Mutating a minibinder against HupG

A tryptophan on a helix is the most distinctive residue at this site on HupG, a hydrogenase expression/formation protein from Alphaproteobacteria. The site also includes aliphatic side chains, several acidic residues and some arginines.

Target sequence: MPSALVRALNERAHLPVVDETNIDAFLAPAAGEPDNAVLFFTGDPAQRPEADDVAVVLPELMQVFRGRLRGAVVRRATEDKLKARFNVVVMPSLVVTRRDQPVGVLGKIRDWSEYVEKISAWLSPDVPVMVSSGGPKVEITHAGKEIAR

Starting minibinder, 75 residues: SREMARTFLRITREAEEKLEKASPSEKLKIVAEALEEFEEAFRYFEKKNPGESRDVKIQYEIFRKYFLEFIIDHL

Structure prediction before any mutation:
Amino acid sequence: MPSALVRALNERAHLPVVDETNIDAFLAPAAGEPDNAVLFFTGDPAQRPEADDVAVVLPELMQVFRGRLRGAVVRRATEDKLKARFNVVVMPSLVVTRRDQPVGVLGKIRDWSEYVEKISAWLSPDVPVMVSSGGPKVEITHAGKEIAR
Amino acid sequence: SREMARTFLRITREAEEKLEKASPSEKLKIVAEALEEFEEAFRYFEKKNPGESRDVKIQYEIFRKYFLEFIIDHL
Repeated sequence: MPSALVRALNERAHLPVVDETNIDAFLAPAAGEPDNAVLFFTGDPAQRPEADDVAVVLPELMQVFRGRLRGAVVRRATEDKLKARFNVVVMPSLVVTRRDQPVGVLGKIRDWSEYVEKISAWLSPDVPVMVSSGGPKVEITHAGKEIAR
Repeated sequence: SREMARTFLRITREAEEKLEKASPSEKLKIVAEALEEFEEAFRYFEKKNPGESRDVKIQYEIFRKYFLEFIIDHL
């Protein structure tokens, strides 16, 4: 069961909850929506203090990147099915995507400047998508730039 | 940082526990004491991390904002 802080992301900050049935629809931007999203993988309830740290910071990040970034919380029960696709090794993690492809992952709690600097960089359309380590082969099709991580 | 976030959330949870048991006359004192704890923790982390004072202050402000918004429902 998610903590009150994680539930508040959906209930008060209005971030959708995604699972394997709706995540592709969420990642596909509607007309006028930005290409980039952030997915919050919360992790095991026994690790609640670390997930709660990220849950407090995430709404502030959504304000900083308003208009450039859409956010969602991954339903805990499906995180293991999705983690390899998004290169999630540790939880909690924030994964920044461009459409349905990850472009960067921030594991555990980070300092504020690291969140802002890394996410700002990953919103550039020139950033290559990440190669998935545990899913289908992913072609790197962007203009020859290497994945930053 | 992880240590800072955990400290601020601990202060918040401890204040919540006190507020749940408090009479109305006790609530403002509980909030004031929690805010004092927030400032003491901020000063500690500011000294511990002198090259990162901007990040320390921003994180303090984020968690303090969360605390104040949270306790409005308990007053």

All structures here were computed, and each binding outcome is a prediction from a modelled interface, with nothing measured.

At the start, the binder's third helix laid Ile58 and Ile62 against the target's Trp112, and Phe63 and Tyr66 against its Val56. The binder's first helix reached the target's Glu50, Asp53 and Leu5. Each variant was made from the best design so far, called the baseline, and compared with it.

The predicted interface for I58Y was worse than the baseline's. The binder's Ile58 had rested on the target's Trp112, and with tyrosine there, no reliable bound structure emerged. A long, polar-tipped ring may fit poorly where a compact hydrocarbon meets the indole. Ile58 stayed.

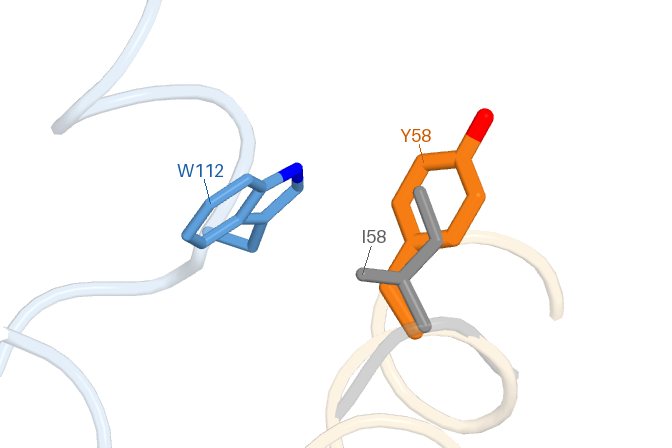
I58Y beside the target's Trp112, with the old side chain gray, the new one orange and target residues blue. In every panel, a dashed line is a polar contact in that particular model; the text follows the consensus of the predictions, so the two can differ.

S1Q was evaluated for its effect on binding, and the prediction was neutral. The binder's Ser1 had made a backbone hydrogen bond to the target's Asp111. The glutamine variant could not be placed with confidence, so the fate of that bond was unclear, and serine was retained.

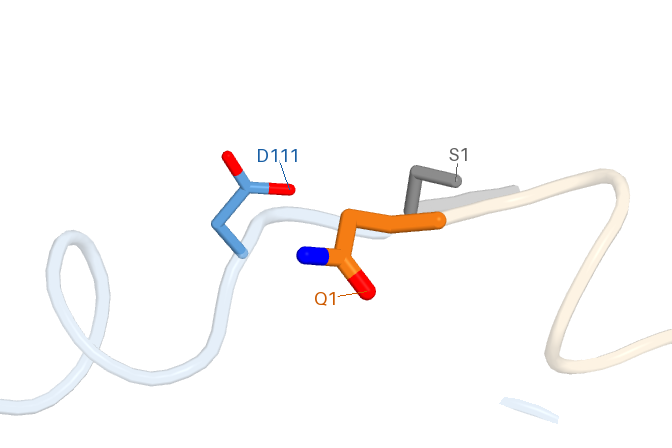
S1Q with the target's Asp111.

Once F70V was introduced, the modelled interaction strengthened. Neither phenylalanine nor valine at this position in the binder's third helix kept a steady hold on the target, so the contacts did not explain the gain. Val70 entered the baseline.

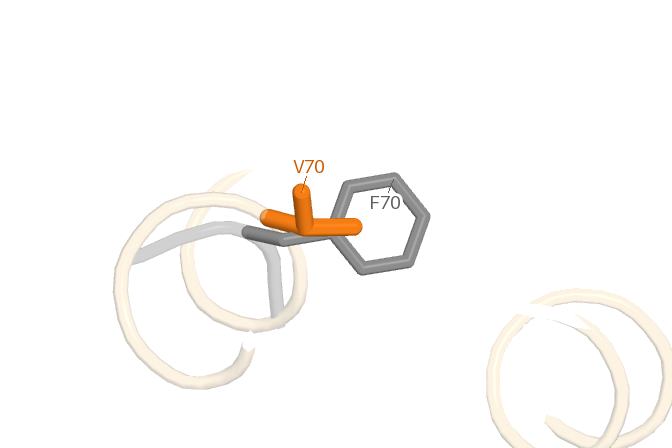
F70V, with no target residue near enough to draw.

For E16D, predicted binding was weaker than the baseline's. Glu16, in the binder's first helix, had no lasting target contact, and the shorter aspartate left the binding mode uncertain. No lost interaction accounted for the result, and the mutation was dropped.

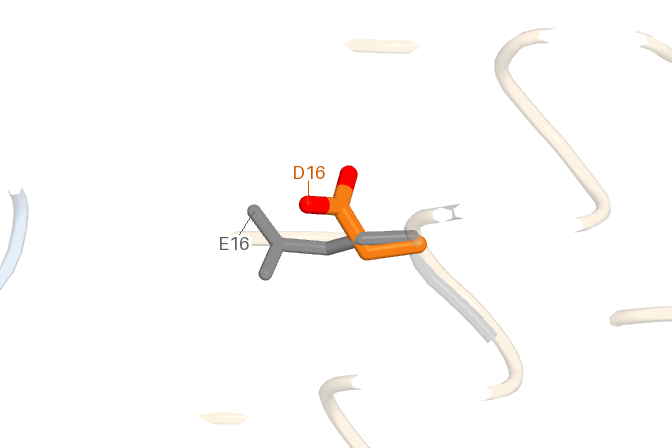
E16D, with no target residue in drawing range.

The computed verdict on D55N was unfavorable. Asp55, in the binder's third helix, had hydrogen-bonded to both the backbone and side chain of the target's Ser113, despite lying near the like-charged Asp111. Asparagine removed that charge but gave no dependable pose. A carboxylate is a stronger hydrogen-bond acceptor than an amide, which may have outweighed the repulsion. Asp55 stayed.

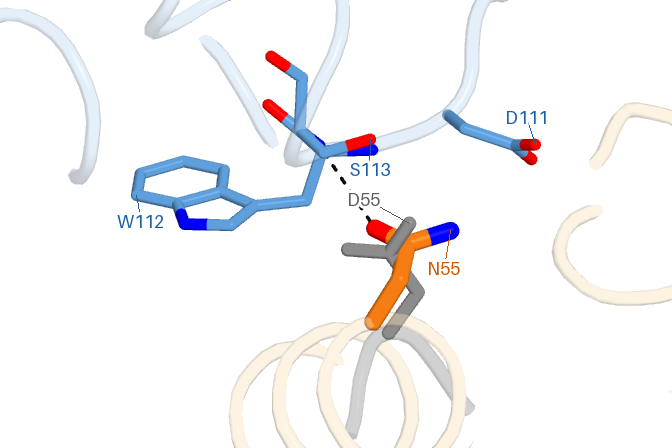
D55N with the target's Asp111, Trp112 and Ser113.

With L9M+E20M, the interaction was predicted to strengthen. In the binder's first helix, Leu9 had touched the target's Leu5, Asp52, Asp53 and Val56, whereas Met9 touched only Val56. Position 20 made no steady contact either way, but the binder's Gln59 gained packing against the target's Trp112. Flexible methionine may have let the helices settle differently, though neither mutation was tested alone. Both were carried forward.

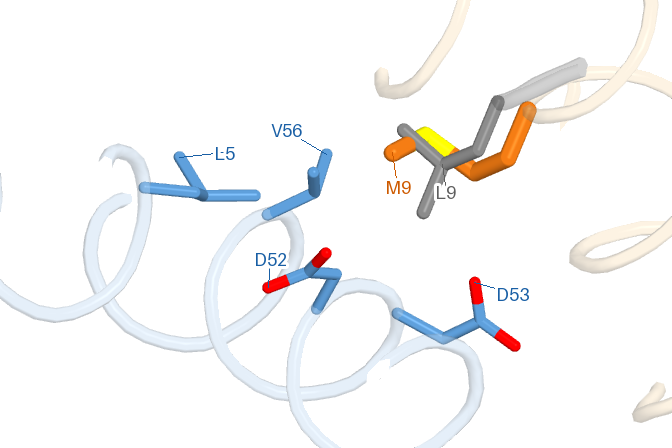
L9M with the target's Leu5, Asp52, Asp53 and Val56.

The modelled interface for Y66K fell below the baseline's. Lysine at binder position 66 reached the same target residues as tyrosine had, Leu5 and Val56. A thin chain ending in a charge probably covered this hydrophobic patch less well than a broad ring, so the same partners need not mean equally good packing. Tyr66 stayed.

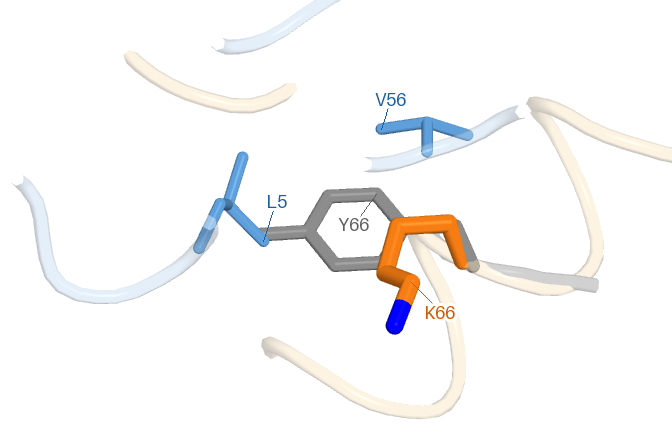
Y66K with the target's Leu5 and Val56.

The prediction for I62L was strongly unfavorable. The binder's Ile62 had packed against the target's Glu60 and Trp112, and the leucine variant had no well-defined pose. The two side chains are isomers that branch at different carbons, suggesting that shape mattered here beyond hydrophobicity. Ile62 was kept.

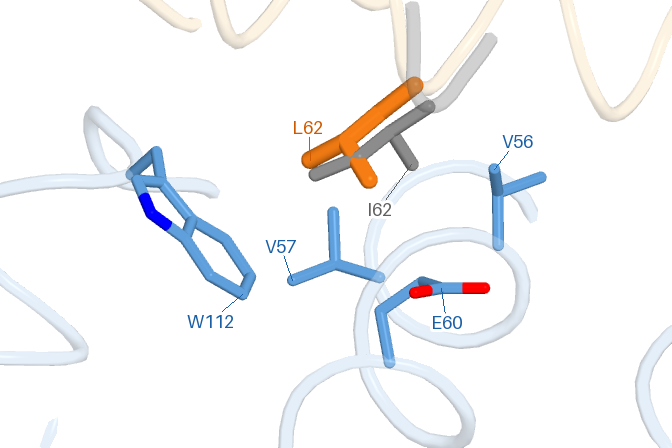
I62L with the target's Val56, Val57, Glu60 and Trp112.

After E52K, the computed interaction grew stronger. Glu52, in a binder loop, had no steady contact, and in the starting model it had lain near the target's similarly charged Asp111. Lysine formed a salt bridge with that aspartate, and the binder's Ile62 gained contact with the target's Val57. Matching the target's charge was the likely benefit, and Lys52 joined the baseline.

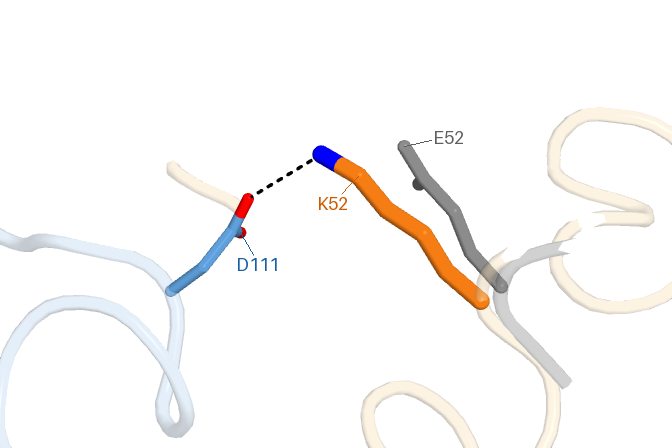
E52K with the target's Asp111.

On this baseline, E16D gave predicted binding about equal to that of its parent. Neither acid at binder position 16 engaged the target consistently. The contacts did not show why the earlier penalty had disappeared, and Glu16 remained.

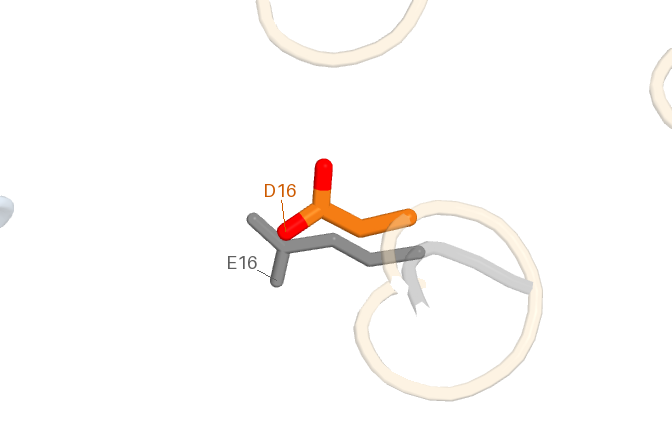
E16D, with no target residue close enough to show.

Q59E+Y66V was evaluated next, and the prediction was strongly unfavorable. The binder's Gln59 had packed on the target's Asp111 and Trp112 and hydrogen-bonded to the latter's backbone, while Tyr66 had covered the target's Leu5 and Val56. No trustworthy pose remained. Glutamate would bring negative charge toward Asp111, and valine would cover less of the hydrophobic patch. Either could have contributed, and both were discarded.

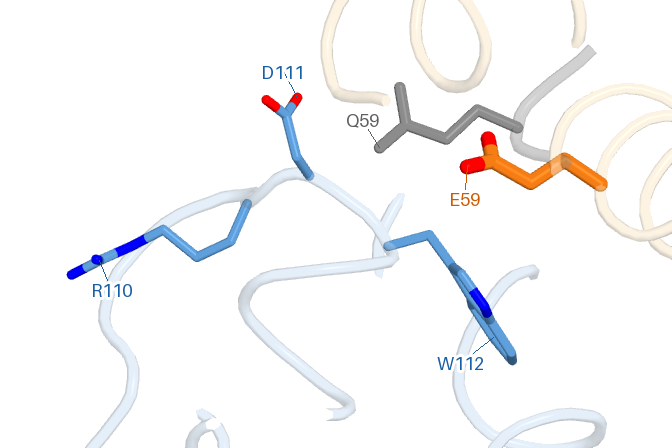
Q59E with the target's Arg110, Asp111 and Trp112.

Once D55E+I62V+D73S was introduced, the modelled interaction weakened sharply. The binder's Asp55 had hydrogen-bonded to the target's Trp112 backbone and Ser113, and Ile62 had contacted the target's Val56, Val57, Glu60 and Trp112. Binder Asp73 had no steady partner at this stage. The variant could not be placed reliably. A longer acid might misalign the hydrogen bonds and a smaller hydrophobe might leave a gap, but the effects were not separated. None was kept.

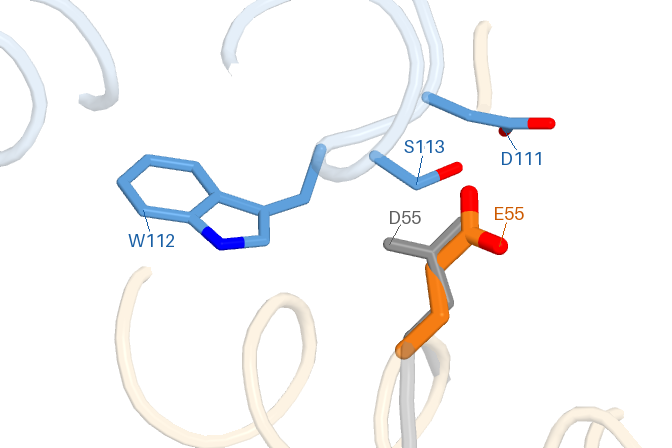
D55E, laid onto the earlier design's pose, with the target's Asp111, Trp112 and Ser113.

The predicted interface for D55A was poorer than the baseline's. Alanine at binder position 55 lost the hydrogen bonds to the target's Trp112 and Ser113, and the binder's Ile62 lost contact with the target's Val57. Relief from the repulsion with Asp111 apparently did not repay the missing bonds, so Asp55 stayed.

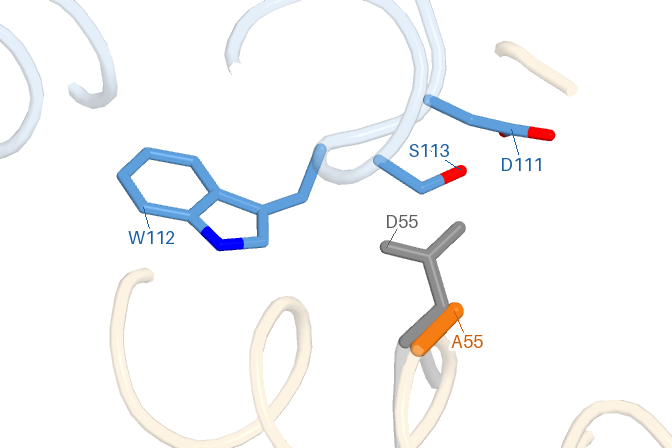
D55A with the target's Asp111, Trp112 and Ser113.

For H74Y, the computed verdict was favorable. Neither side chain, near the end of the binder's third helix, touched the target steadily. Elsewhere, the binder's Glu69 gained a salt bridge with the target's Arg12, while Ser1 lost its backbone bond to target Asp111 and Gln59 lost its packing on target Asp111 and Trp112. The benefit may have come indirectly, through a shift in how the binder sat. Tyr74 was carried forward.

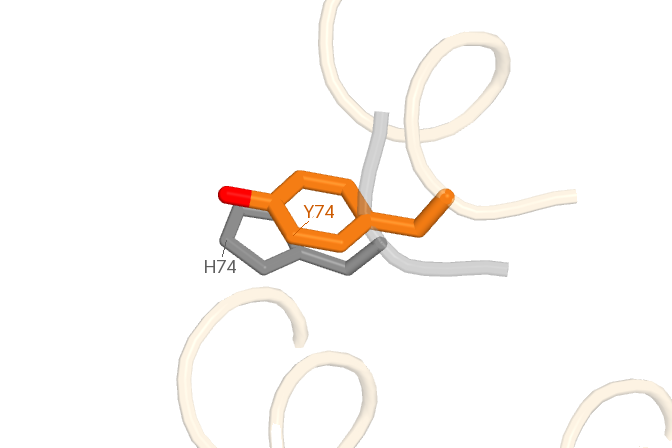
H74Y, with no target residue near enough to draw.

When D55N was introduced into this baseline, predicted binding weakened. The binder's Asn55 packed on the target's Asp111 and hydrogen-bonded to the backbone of Trp112 and Ser113, but lacked aspartate's bond to the Ser113 side chain. The binder's Ser1 also traded a bond to the target's Arg110 backbone for one to Asp111. The result again suggested that the short carboxylate suited Ser113 best, and Asp55 was retained.

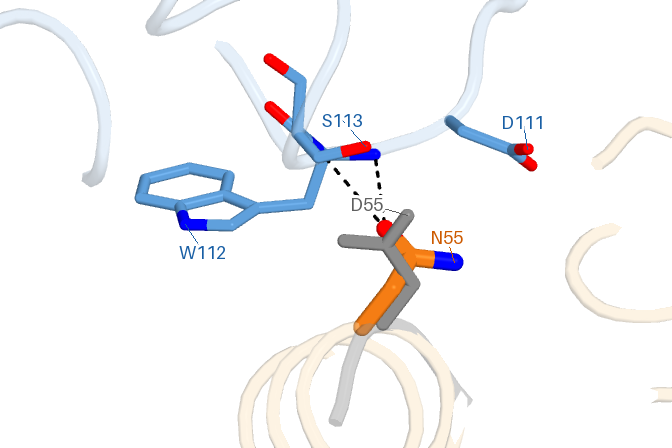
D55N against the target's Asp111, Trp112 and Ser113.

The modelled interface for K65R was worse than the baseline's. Both lysine and arginine at this position in the binder's third helix formed a salt bridge with the target's Glu60. The contacts offered no explanation, although the bulkier guanidinium may have fitted less comfortably. Lys65 stayed.

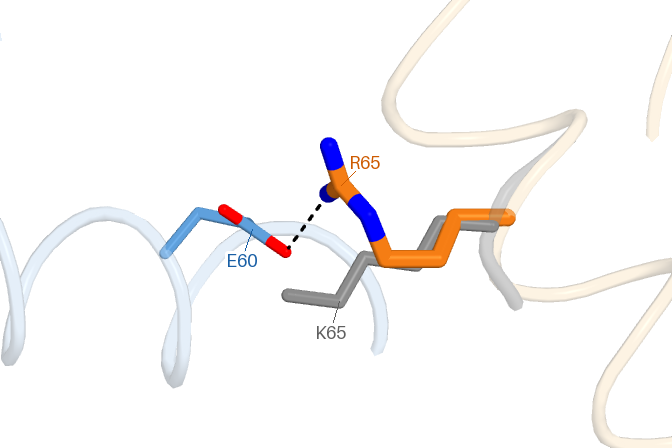
K65R with the target's Glu60.

The prediction for K52L+K65R+E69F was strongly unfavorable. The binder's Leu52 lost the salt bridge to the target's Asp111, and Phe69 replaced the bridge to the target's Arg12 with packing on Glu11 and Arg12. Binder Arg65 still paired with target Glu60 but lay near the like-charged Arg12, and binder Ser1 lost its bond to the target's Arg110 backbone. K65R had already been unfavorable alone, and giving up charge pairs probably deepened the loss. All three were dropped.

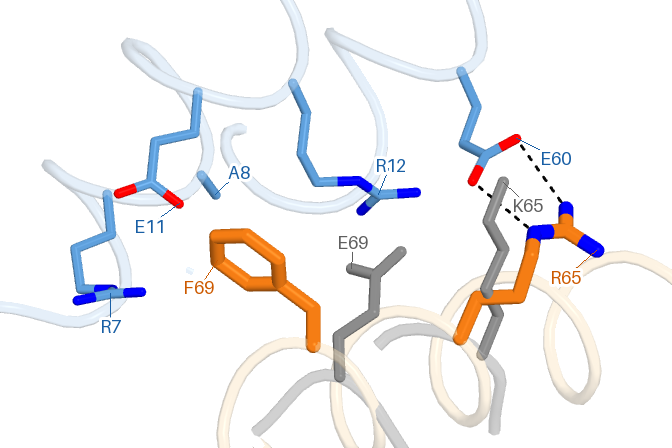
E69F and K65R with the target's Arg7, Ala8, Glu11, Arg12 and Glu60.

With E16D+Q59M+Y66F, the computed interaction strengthened. The binder's Asp16 now hydrogen-bonded to the target's Ser3 and Leu5 backbone and packed on Leu5. Where Gln59 had only grazed the target, Met59 nestled against its Val57, Ile109 and Trp112. Phe66 kept the target's Leu5 and Val56 and added Ala8, Leu9 and Arg12. The binder's Arg13, Met20 and Val70 also gained contacts with the target's Leu5, Ser3 and Ala4, respectively. Less polar side chains at 59 and 66 plausibly suited these largely hydrophobic surfaces, but no mutation could be credited individually, and E16D alone had not helped earlier baselines. All three were adopted.

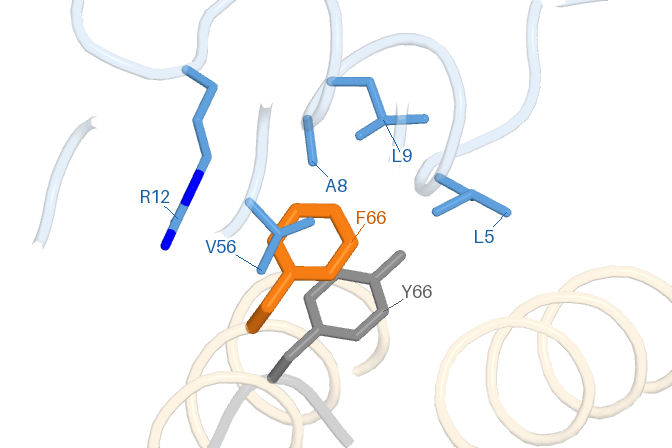
Y66F with the target's Leu5, Ala8, Leu9, Arg12 and Val56.

Predicted binding for S1I was weaker than the baseline's. The binder's Ser1 had hydrogen-bonded to both the backbone and side chain of the target's Asp111. Isoleucine kept the packing on the target's Arg110 and Asp111 but lost those bonds, probably a poor trade beside a charged loop. Ser1 stayed.

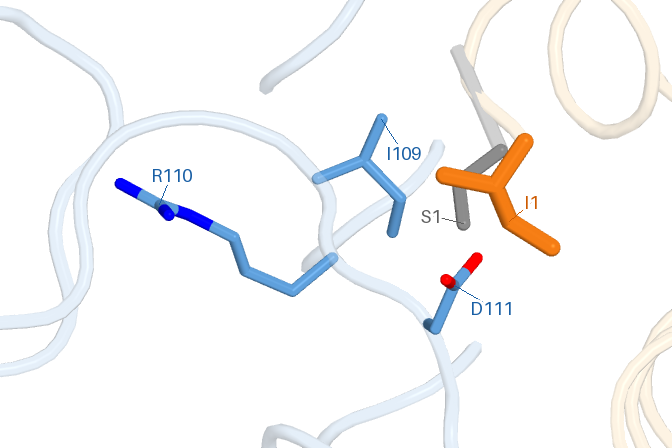
S1I with the target's Ile109, Arg110 and Asp111.

The best design overall carried L9M+E16D+E20M+E52K+Q59M+Y66F+F70V+H74Y. It was predicted to bind far better than the starting design, and its interface was modelled with confidence.

Final sequence: SREMARTFMRITREADEKLMKASPSEKLKIVAEALEEFEEAFRYFEKKNPGKSRDVKIMYEIFRKFFLEVIIDYL

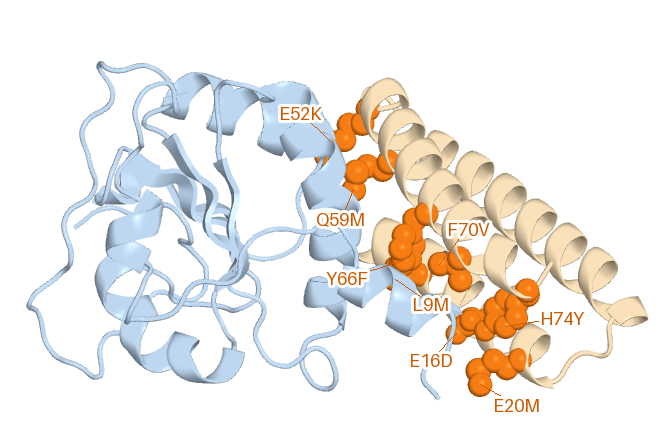
The final complex, with the target pale blue, the binder pale orange and side chains that differ from the start as orange spheres.

The predictions favored a binder whose third helix covered two hydrophobic areas of HupG. Around the target's Trp112 and Val57, they favored isoleucine at binder positions 58 and 62, accompanied by Met59 and Phe63. Over the target's Leu5 and Val56, they favored an aromatic ring at 66, with Met9 also on Val56. In the final model, the binder's Asp16, Val70 and Tyr74 extended the interface along the target's Ser3 to Leu5. The support for Met9, Asp16, Met59 and Phe66 came only from combined mutations, and Phe63 was never varied.

Around that core, the predictions favored aspartate at binder position 55 for the target's Ser113, lysines at 52 and 65 for its Asp111 and Glu60, and a polar residue at 1. The binder's Glu69 supplied an acidic partner for the target's Arg12. They disfavored enlarging Ile58, reshaping Ile62, putting lysine on the hydrophobic patch or arginine at 65, and giving up hydrogen bonds or salt bridges for nonpolar side chains, even when removing a nearby like charge looked attractive.